Mutating a nanobody against 5-carboxymethyl-2-hydroxymuconate Delta-isomerase

The target is 5-carboxymethyl-2-hydroxymuconate Delta-isomerase, an enzyme from Gammaproteobacteria. The site is a helical surface that mixes charged, polar and hydrophobic side chains, and the binder is a nanobody of 116 residues. All structures and outcomes described here are computed predictions, not laboratory measurements.

Target sequence: MAHFIYEYSANLPAEQLNLAALMQKMHRVAADSGVFPLAGIRSRALRCEEFRVGDGSPDNGFVNLSVKVGHGRDLDTRMTVGEQLFDTLIQHLQPLLDSRPLAVSFEMRELDPDVKFNRKSL

Starting nanobody: QVQLQESGGGLVQAGGSLRLSCVASGRTGSILSVVWFRQAPGKERKFVAAIYLLGTEYAESVKGRFTISRDNAKNTVHLQMNSLKPEDTAVYYCHSYIPRENEDYWGKGTQVTVSS

Here is the predicted structure of the unmutated complex.
């Protein structure tokens, strides 16, 4: 299982942000990498109503993507797929990056090797 | 350190073709996104074409005439330019953003001149 968690400031225009298209592209890139089985990817977005970026100018915004991935992949594999995911995130957000003060960030964390549980229905 | 270098420019008559290449060196993985820009004398750089992991994009002025492609094994991106017009005369630059370095890289440019 893998979790893609988007956190973003509430001041971003929803049509340009287009989370549905972003999530679809990110699932496709992740699955094509061979690191993420498509059926195991779970994406969600958290619209942050209360936020502060840098000096607190109201135009400042952010998008953060946190990816939780199954334990046991080496650093070179995580770096390669992480670059592919971040490249796709930047490409998608480029119109916003070009028109407003926006901070975009990414991290990948491994799930606990032992204390993890996962059950799916038919 | 990544380094980009363009090649394949030159002088061609209107209606002719050229194939530009952008070669990335110093990178251990594939280049992910590459954008071609062009700059005519005294003008700003303008977008020409881009190749991403999931697709391509073209400026309206070049759609149907230019084709962007990649060879990941050689870390090379090509811009095939057909049906060239005098208005296509410019220095062509390739650009790539490299996430692990958080840096933008530009080639030095290659001159394309289309004569009547």
């Amino acid at each position: 299982m893998a979790h893609f968690i988007y956190e973003y400031s509430a001041n971003l225009p929803a049509e340009q942000l287009n989370l549905a298209a972003l999530m679809q592209k990110m699932h496709r890139v992740a699955a094509d990498s061979g690191v993420f089985p498509l059926a195991g990817i779970r994406s969600r977005a958290l619209r942050c109503e209360e936020f502060r970026v840098g000096d607190g100018s109201p135009d400042n915004g952010f998008v953060n993507l946190s990816v939780k991935v199954g334990h046991g992949r080496d650093l070179d594999t995580r770096m390669t797929v992480g670059e592919q995911l971040f490249d796709t995130l930047i490409q998608h957000l480029q119109p916003l990056l070009d028109s407003r003060p926006l901070a975009v960030s990414f991290e990948m964390r491994e799930l606990d090797p032992d204390v993890k549980f996962n059950r799916k229905s038919l | 350190q990544v380094q980009l270098q363009e090649s394949g420019g030159g002088l061609v008559q209107a209606g002719g073709s050229l194939r530009l290449s952008c070669v990335a060196s110093g990178r251990t993985g594939s280049i992910l996104s590459v954008v071609w820009f062009r700059q005519a004398p005294g003008k700003e750089r303008k977008f020409v074409a881009a190749i991403y992991l999931l697709g391509t994009e073209y400026a309206e002025s070049v759609k149907g005439r230019f084709t962007i492609s990649r060879d990941n094994a050689k870390n090379t991106v090509h811009l095939q330019m057909n049906s060239l017009k005098p208005e296509d005369t410019a220095v062509y630059y390739c650009h790539s953003y490299i996430p692990r370095e958080n840096e933008d890289y530009w080639g030095k440019g290659t001159q394309v001149t289309v004569s009547s």

Residues are numbered sequentially along each chain, not by an antibody scheme. At the start, all three of the nanobody's binding loops (CDRs) meet the target. In CDR1, Leu32 lies against the target's Glu83, Gln84 and Asp87, and Ser33 hydrogen-bonds to Asp87. In CDR2, Tyr52 touches target Gln91, Leu53 touches Gln84, and Leu54 covers Lys25, Arg28 and Val29. In CDR3, Tyr97 meets target Phe86, Pro99 rests on Glu83, Phe86 and Asp87, and Arg100 reaches Met79 and Glu83, forming a salt bridge and a backbone hydrogen bond with the latter.

Each mutant is made from, and compared with, the incumbent, meaning the best design so far.

1. What does Y52I, which trades an aromatic ring in CDR2 for a branched aliphatic side chain, do? Result: Predicted affinity is lower, and the starting design remains the incumbent. Ile52 touches target Gln91 as the tyrosine does, and binder Ser33 gains a contact with that glutamine. The contacts alone do not explain the loss, though a flat ring may cover the glutamine better.

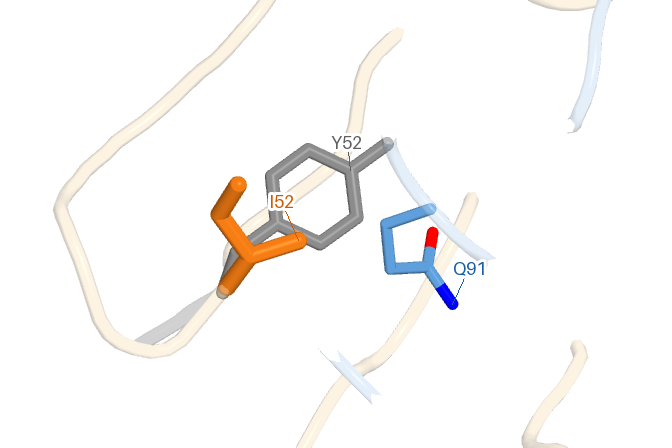
Y52I beside target Gln91, with the old side chain in gray, the new one in orange and the target in blue. Here and below, any dashes link polar atoms that lie close in one sampled model; only those that persist from model to model count as bonds in the text.

2. How does shortening a CDR1 leucine with L32V affect the design? Result: The mutant underperforms in silico and is dropped. Val32 still meets target Gln84 and Asp87 but no longer reaches Glu83. Elsewhere, binder Ser30 gains a hydrogen bond to Glu83, while binder Pro99 loses contact with Asp87. Leucine's extra reach seems to be worth more than the new bond.

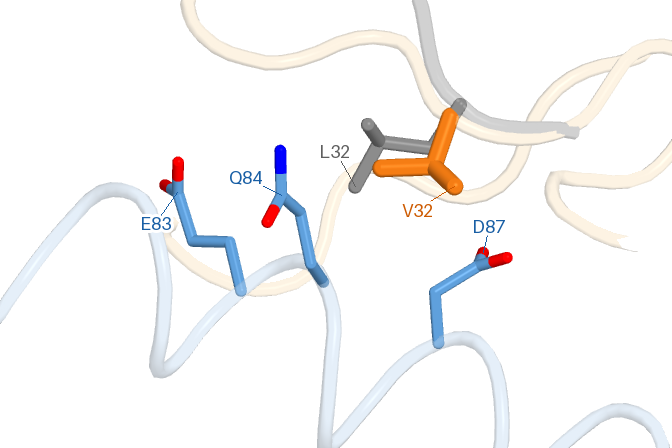
L32V with target Glu83, Gln84 and Asp87.

3. What happens when R27H puts histidine in place of a CDR1 arginine? Result: The mutation is predicted to be neutral and is not kept. Neither side chain has a lasting contact with the target, which probably explains why the change in size and charge matters so little.

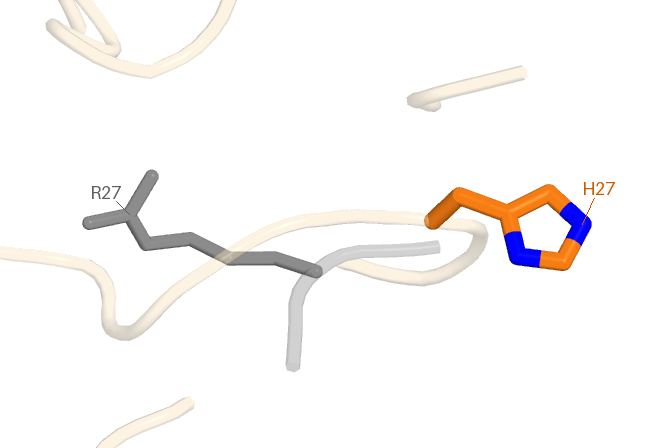
R27H, with the old binder laid onto the new pose and no target residue near enough to draw.

4. And what of R27Q, with an uncharged amide at the same position? Result: Predicted affinity is about the same, so Arg27 stays. Glutamine also makes no persistent contact with the target, suggesting that this position contributes little to the interface.

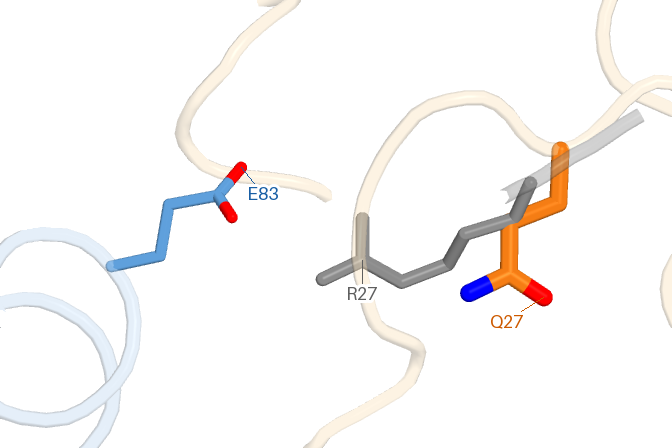
R27Q with target Glu83.

5. How does the design respond to L54S, a small polar side chain in CDR2? Result: There is a large predicted loss, and the incumbent stands. Leu54 lies across target Lys25, Arg28 and Val29, whereas the serine mutant cannot be placed reliably on the target. The valine and the carbon stems of lysine and arginine plausibly form a greasy patch that serine is too small and polar to cover.

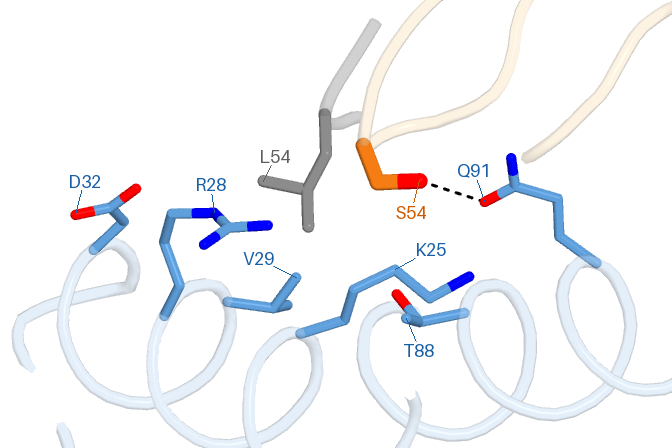
L54S with target Lys25, Arg28, Val29, Asp32, Thr88 and Gln91.

6. What follows from Y97E, which turns a CDR3 aromatic into an acid? Result: It is predicted to be strongly deleterious and is discarded. Tyr97 leans on target Phe86, but with glutamate no dependable binding arrangement emerges. Likely causes are the loss of contact between the rings and the cost of placing a charge against a hydrophobic surface.

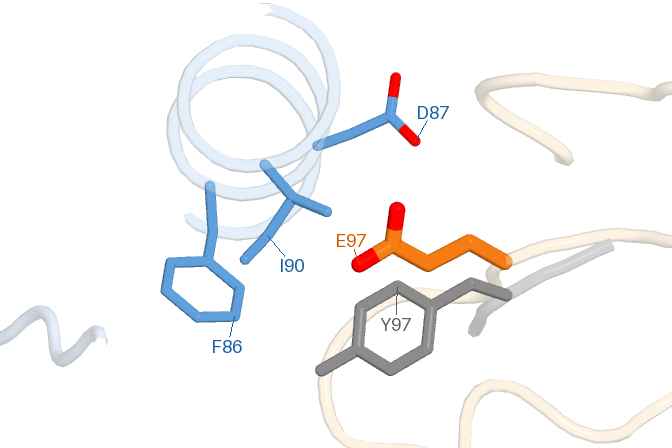
Y97E laid onto the earlier design's pose, with target Phe86, Asp87 and Ile90.

7. What is the effect of P99V, which replaces the proline in CDR3 with valine? Result: The mutation is predicted to be beneficial, and this mutant becomes the incumbent. Val99 touches the same target residues as proline, Glu83, Phe86 and Asp87, while binder Arg100 loses its backbone hydrogen bond to Glu83. These contacts do not account for the gain. Valine may fit the surface more closely, or the loop may settle better without proline's constraint.

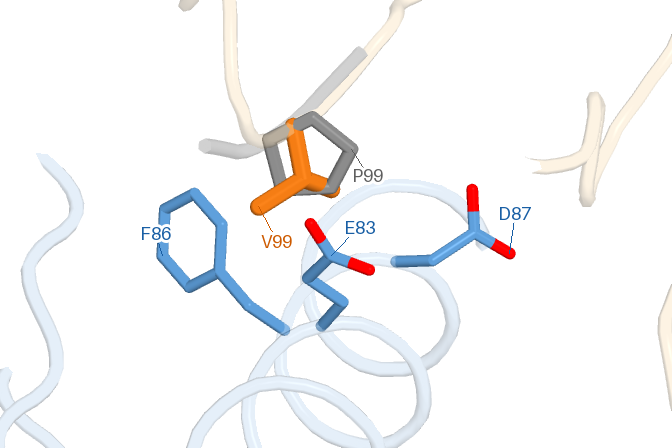
P99V with target Glu83, Phe86 and Asp87.

8. How does L32R, which brings a long, positive side chain into CDR1, fare? Result: Predicted affinity is far lower, and Leu32 is retained. Arg32 forms a salt bridge with target Glu83, but leucine's close fit against Glu83, Gln84 and Asp87 is gone and the nanobody sits differently. Pairing charges apparently does not make up for that fit.

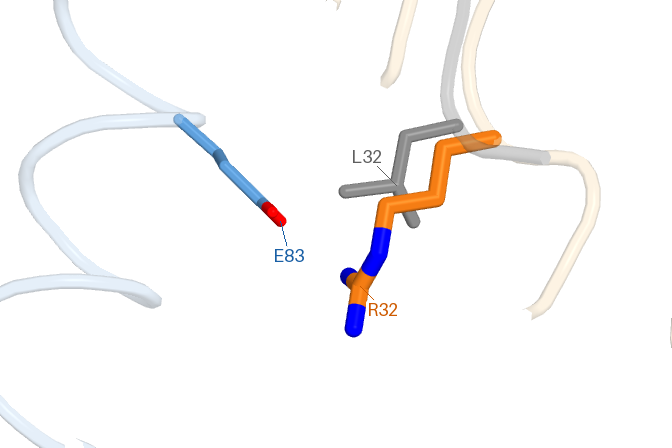
L32R with target Glu83, the old binder laid onto the new pose.

9. What about lysine at that position, in L32K? Result: This mutant underperforms by a wide margin in silico and is set aside. Lys32 keeps leucine's contacts with target Glu83, Gln84 and Asp87 and adds a salt bridge to Glu83, so the contacts do not reveal the problem. One inference is that stripping water from a charge here costs more than the salt bridge returns.

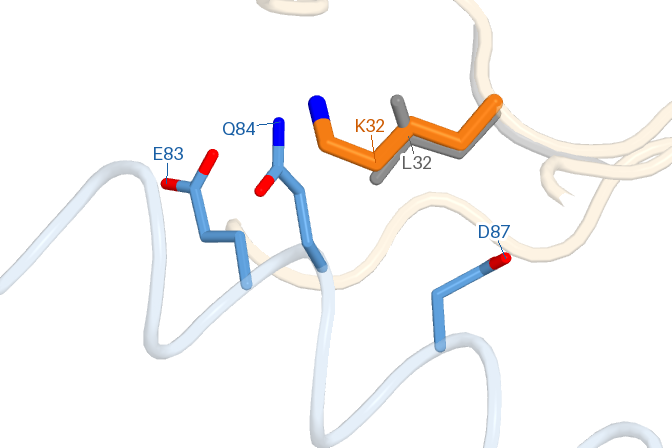
L32K with target Glu83, Gln84 and Asp87.

10. What does removing a hydroxyl from CDR3 with Y97F do? Result: The mutation is predicted to be harmless but brings no gain, so the incumbent keeps Tyr97. In the current design the tyrosine touches target Phe86 and Ile90, and phenylalanine does the same. Taken with Y97E, this suggests that the ring does the work and the hydroxyl is dispensable.

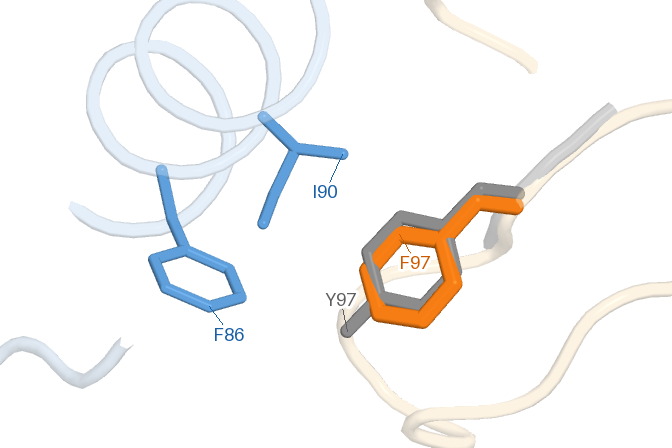
Y97F with target Phe86 and Ile90.

11. How does S33N, swapping a hydroxyl for an amide in CDR1, compare? Result: The two designs are about level in silico, and Ser33 stays. Asparagine preserves serine's hydrogen bond to target Asp87. Either small donor appears able to serve that carboxylate.

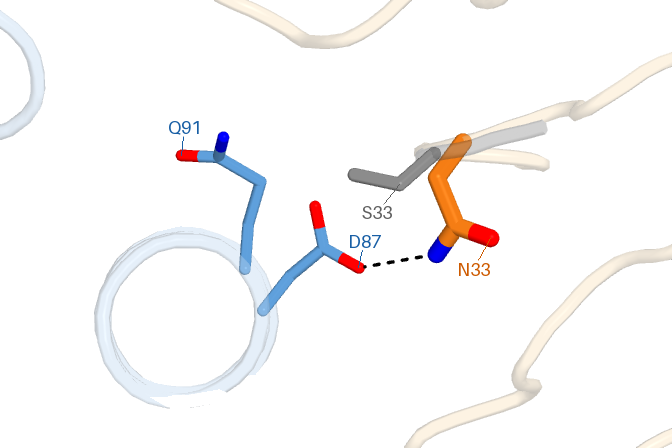
S33N with target Asp87 and Gln91.

12. What comes of placing a negative charge in CDR1 with L32D? Result: The predicted loss is large, and the incumbent is unchanged. Leucine fits against target Glu83, Gln84 and Asp87, while the aspartate mutant has no well-defined position on the target. Aspartate probably both removes useful nonpolar surface and repels the neighbouring acids.

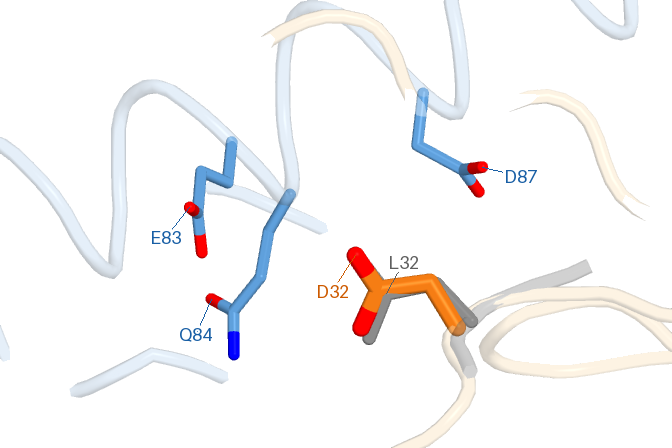
L32D laid onto the earlier design's pose, with target Glu83, Gln84 and Asp87.

13. What happens when R100T makes a CDR3 side chain short and uncharged? Result: It is predicted to be very harmful and is not carried forward. Arg100 lies against target Glu83 and forms a salt bridge with it, but with threonine the modelled complex becomes uncertain. Threonine has neither the reach nor the charge for that pairing, which may anchor the loop.

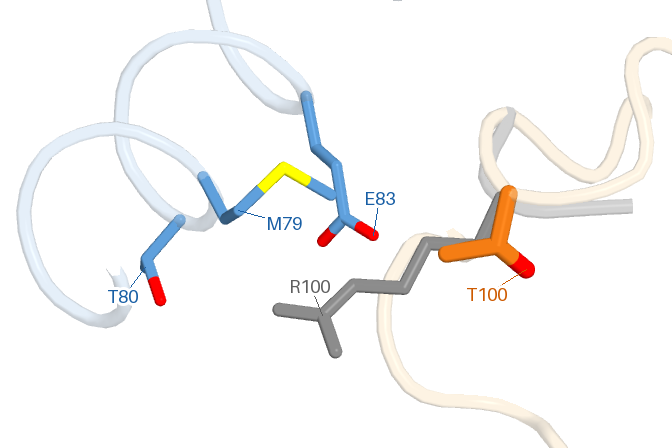
R100T laid onto the earlier design's pose, with target Met79, Thr80 and Glu83.

14. How does R100K, exchanging one basic residue for another, turn out? Result: Predicted affinity is lower, though the drop is smaller than with threonine, and Arg100 stays. Lys100 only grazes target Glu83, and the salt bridge disappears. Positive charge alone seems insufficient, perhaps because arginine's longer side chain and broad guanidinium group meet the carboxylate more easily.

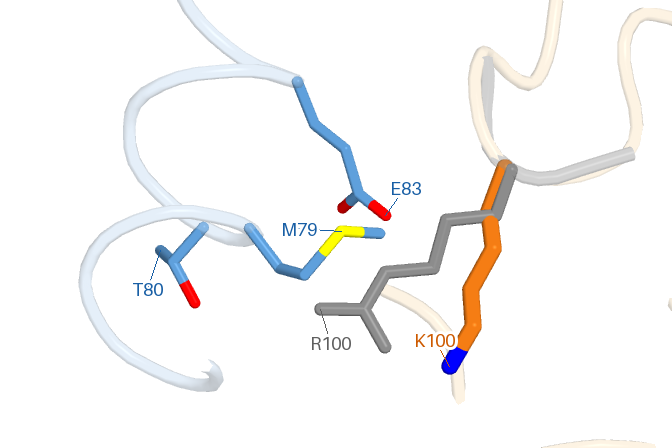
R100K with target Met79, Thr80 and Glu83.

15. What does an aromatic ring in CDR2, introduced by L54F, do? Result: The mutant outperforms the incumbent in silico and replaces it, carrying P99V along. Phe54 keeps leucine's contacts with target Lys25 and Val29, gives up Arg28, and reaches Thr88 and Gln91. Binder Ser33 now also touches Gln91, and binder Leu53 touches Val29. The larger hydrophobic side chain appears to bridge the site's two helical stretches and help seat its neighbours.

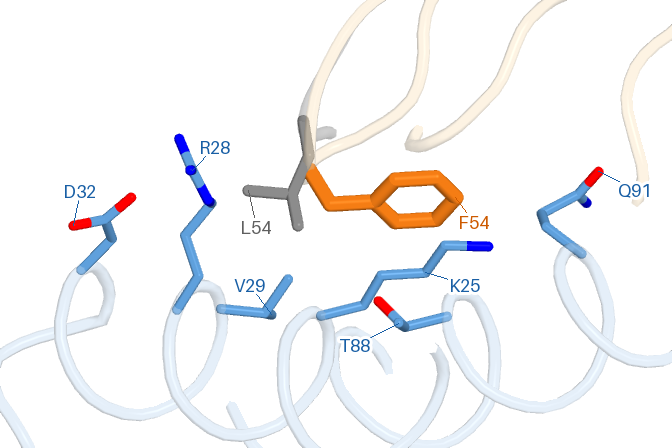
L54F with target Lys25, Arg28, Val29, Asp32, Thr88 and Gln91.

16. How does the design take V99H, which puts a polar ring in CDR3? Result: Predicted affinity falls sharply, so Val99 remains. Valine touches target Glu83, Phe86 and Asp87, whereas histidine trades Glu83 for Ile90 and adds a hydrogen bond to Asp87. Meanwhile, binder Tyr97 loses both Phe86 and Ile90. Histidine seems to crowd its neighbour off that hydrophobic patch, a cost the new bond does not repay.

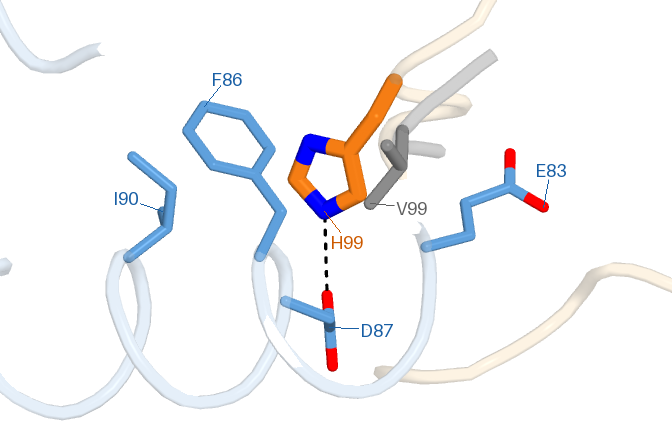
V99H with target Glu83, Phe86, Asp87 and Ile90.

17. What is the effect of F54D, which replaces the CDR2 phenylalanine with a short acid? Result: It is predicted to be highly deleterious, and the incumbent holds. Phe54 spans target Lys25, Val29, Thr88 and Gln91, but the aspartate mutant yields no trustworthy placement. As with serine, the likely cause is lost hydrophobic cover, even though target Lys25 and Arg28 offer opposite charges nearby.

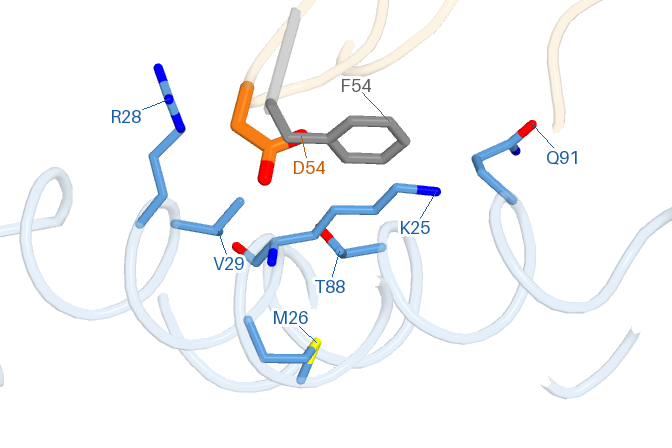
F54D laid onto the earlier design's pose, with target Lys25, Met26, Arg28, Val29, Thr88 and Gln91.

The best design overall carries P99V and L54F. It far outperforms the starting nanobody in silico, and its interface is predicted with confidence.

Final nanobody: QVQLQESGGGLVQAGGSLRLSCVASGRTGSILSVVWFRQAPGKERKFVAAIYLFGTEYAESVKGRFTISRDNAKNTVHLQMNSLKPEDTAVYYCHSYIVRENEDYWGKGTQVTVSS

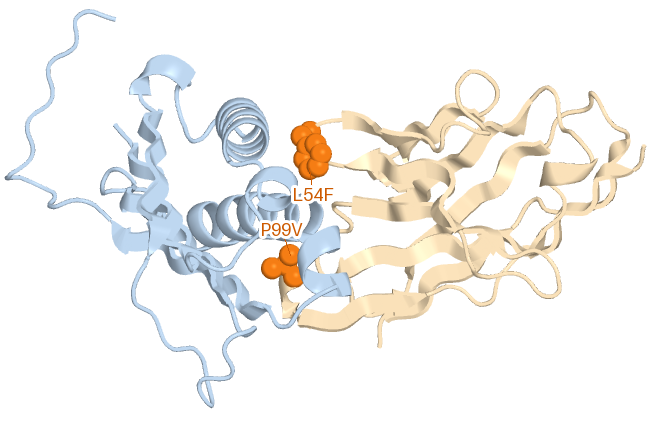
The whole final complex, with the target in pale blue, the binder in pale orange and the side chains changed by L54F and P99V as orange spheres.

What does this target want from a binder? The predictions favor well-fitted hydrophobic side chains along its helices, supported by specific polar contacts. At binder position 54, phenylalanine is the best of the residues tried, linking target Lys25 and Val29 with Thr88 and Gln91. Position 97 suits an aromatic ring, tyrosine or phenylalanine, against target Phe86 and Ile90, with a compact valine nearby at 99. Leucine is preferred at position 32 despite its acidic surroundings, and tyrosine does better than isoleucine at 52.

Among the polar contacts, the predictions favor arginine at binder position 100, paired with target Glu83, and accept serine or asparagine at 33 as a hydrogen-bond partner for target Asp87. Binder position 27 is indifferent to the replacements tried.

They disfavor a charge of either sign or a shorter side chain at 32, small polar or acidic residues at 54, an acid at 97, histidine at 99, and threonine or even lysine at 100. An added salt bridge or hydrogen bond is no guarantee of a predicted gain on this surface, especially when it displaces a nonpolar contact.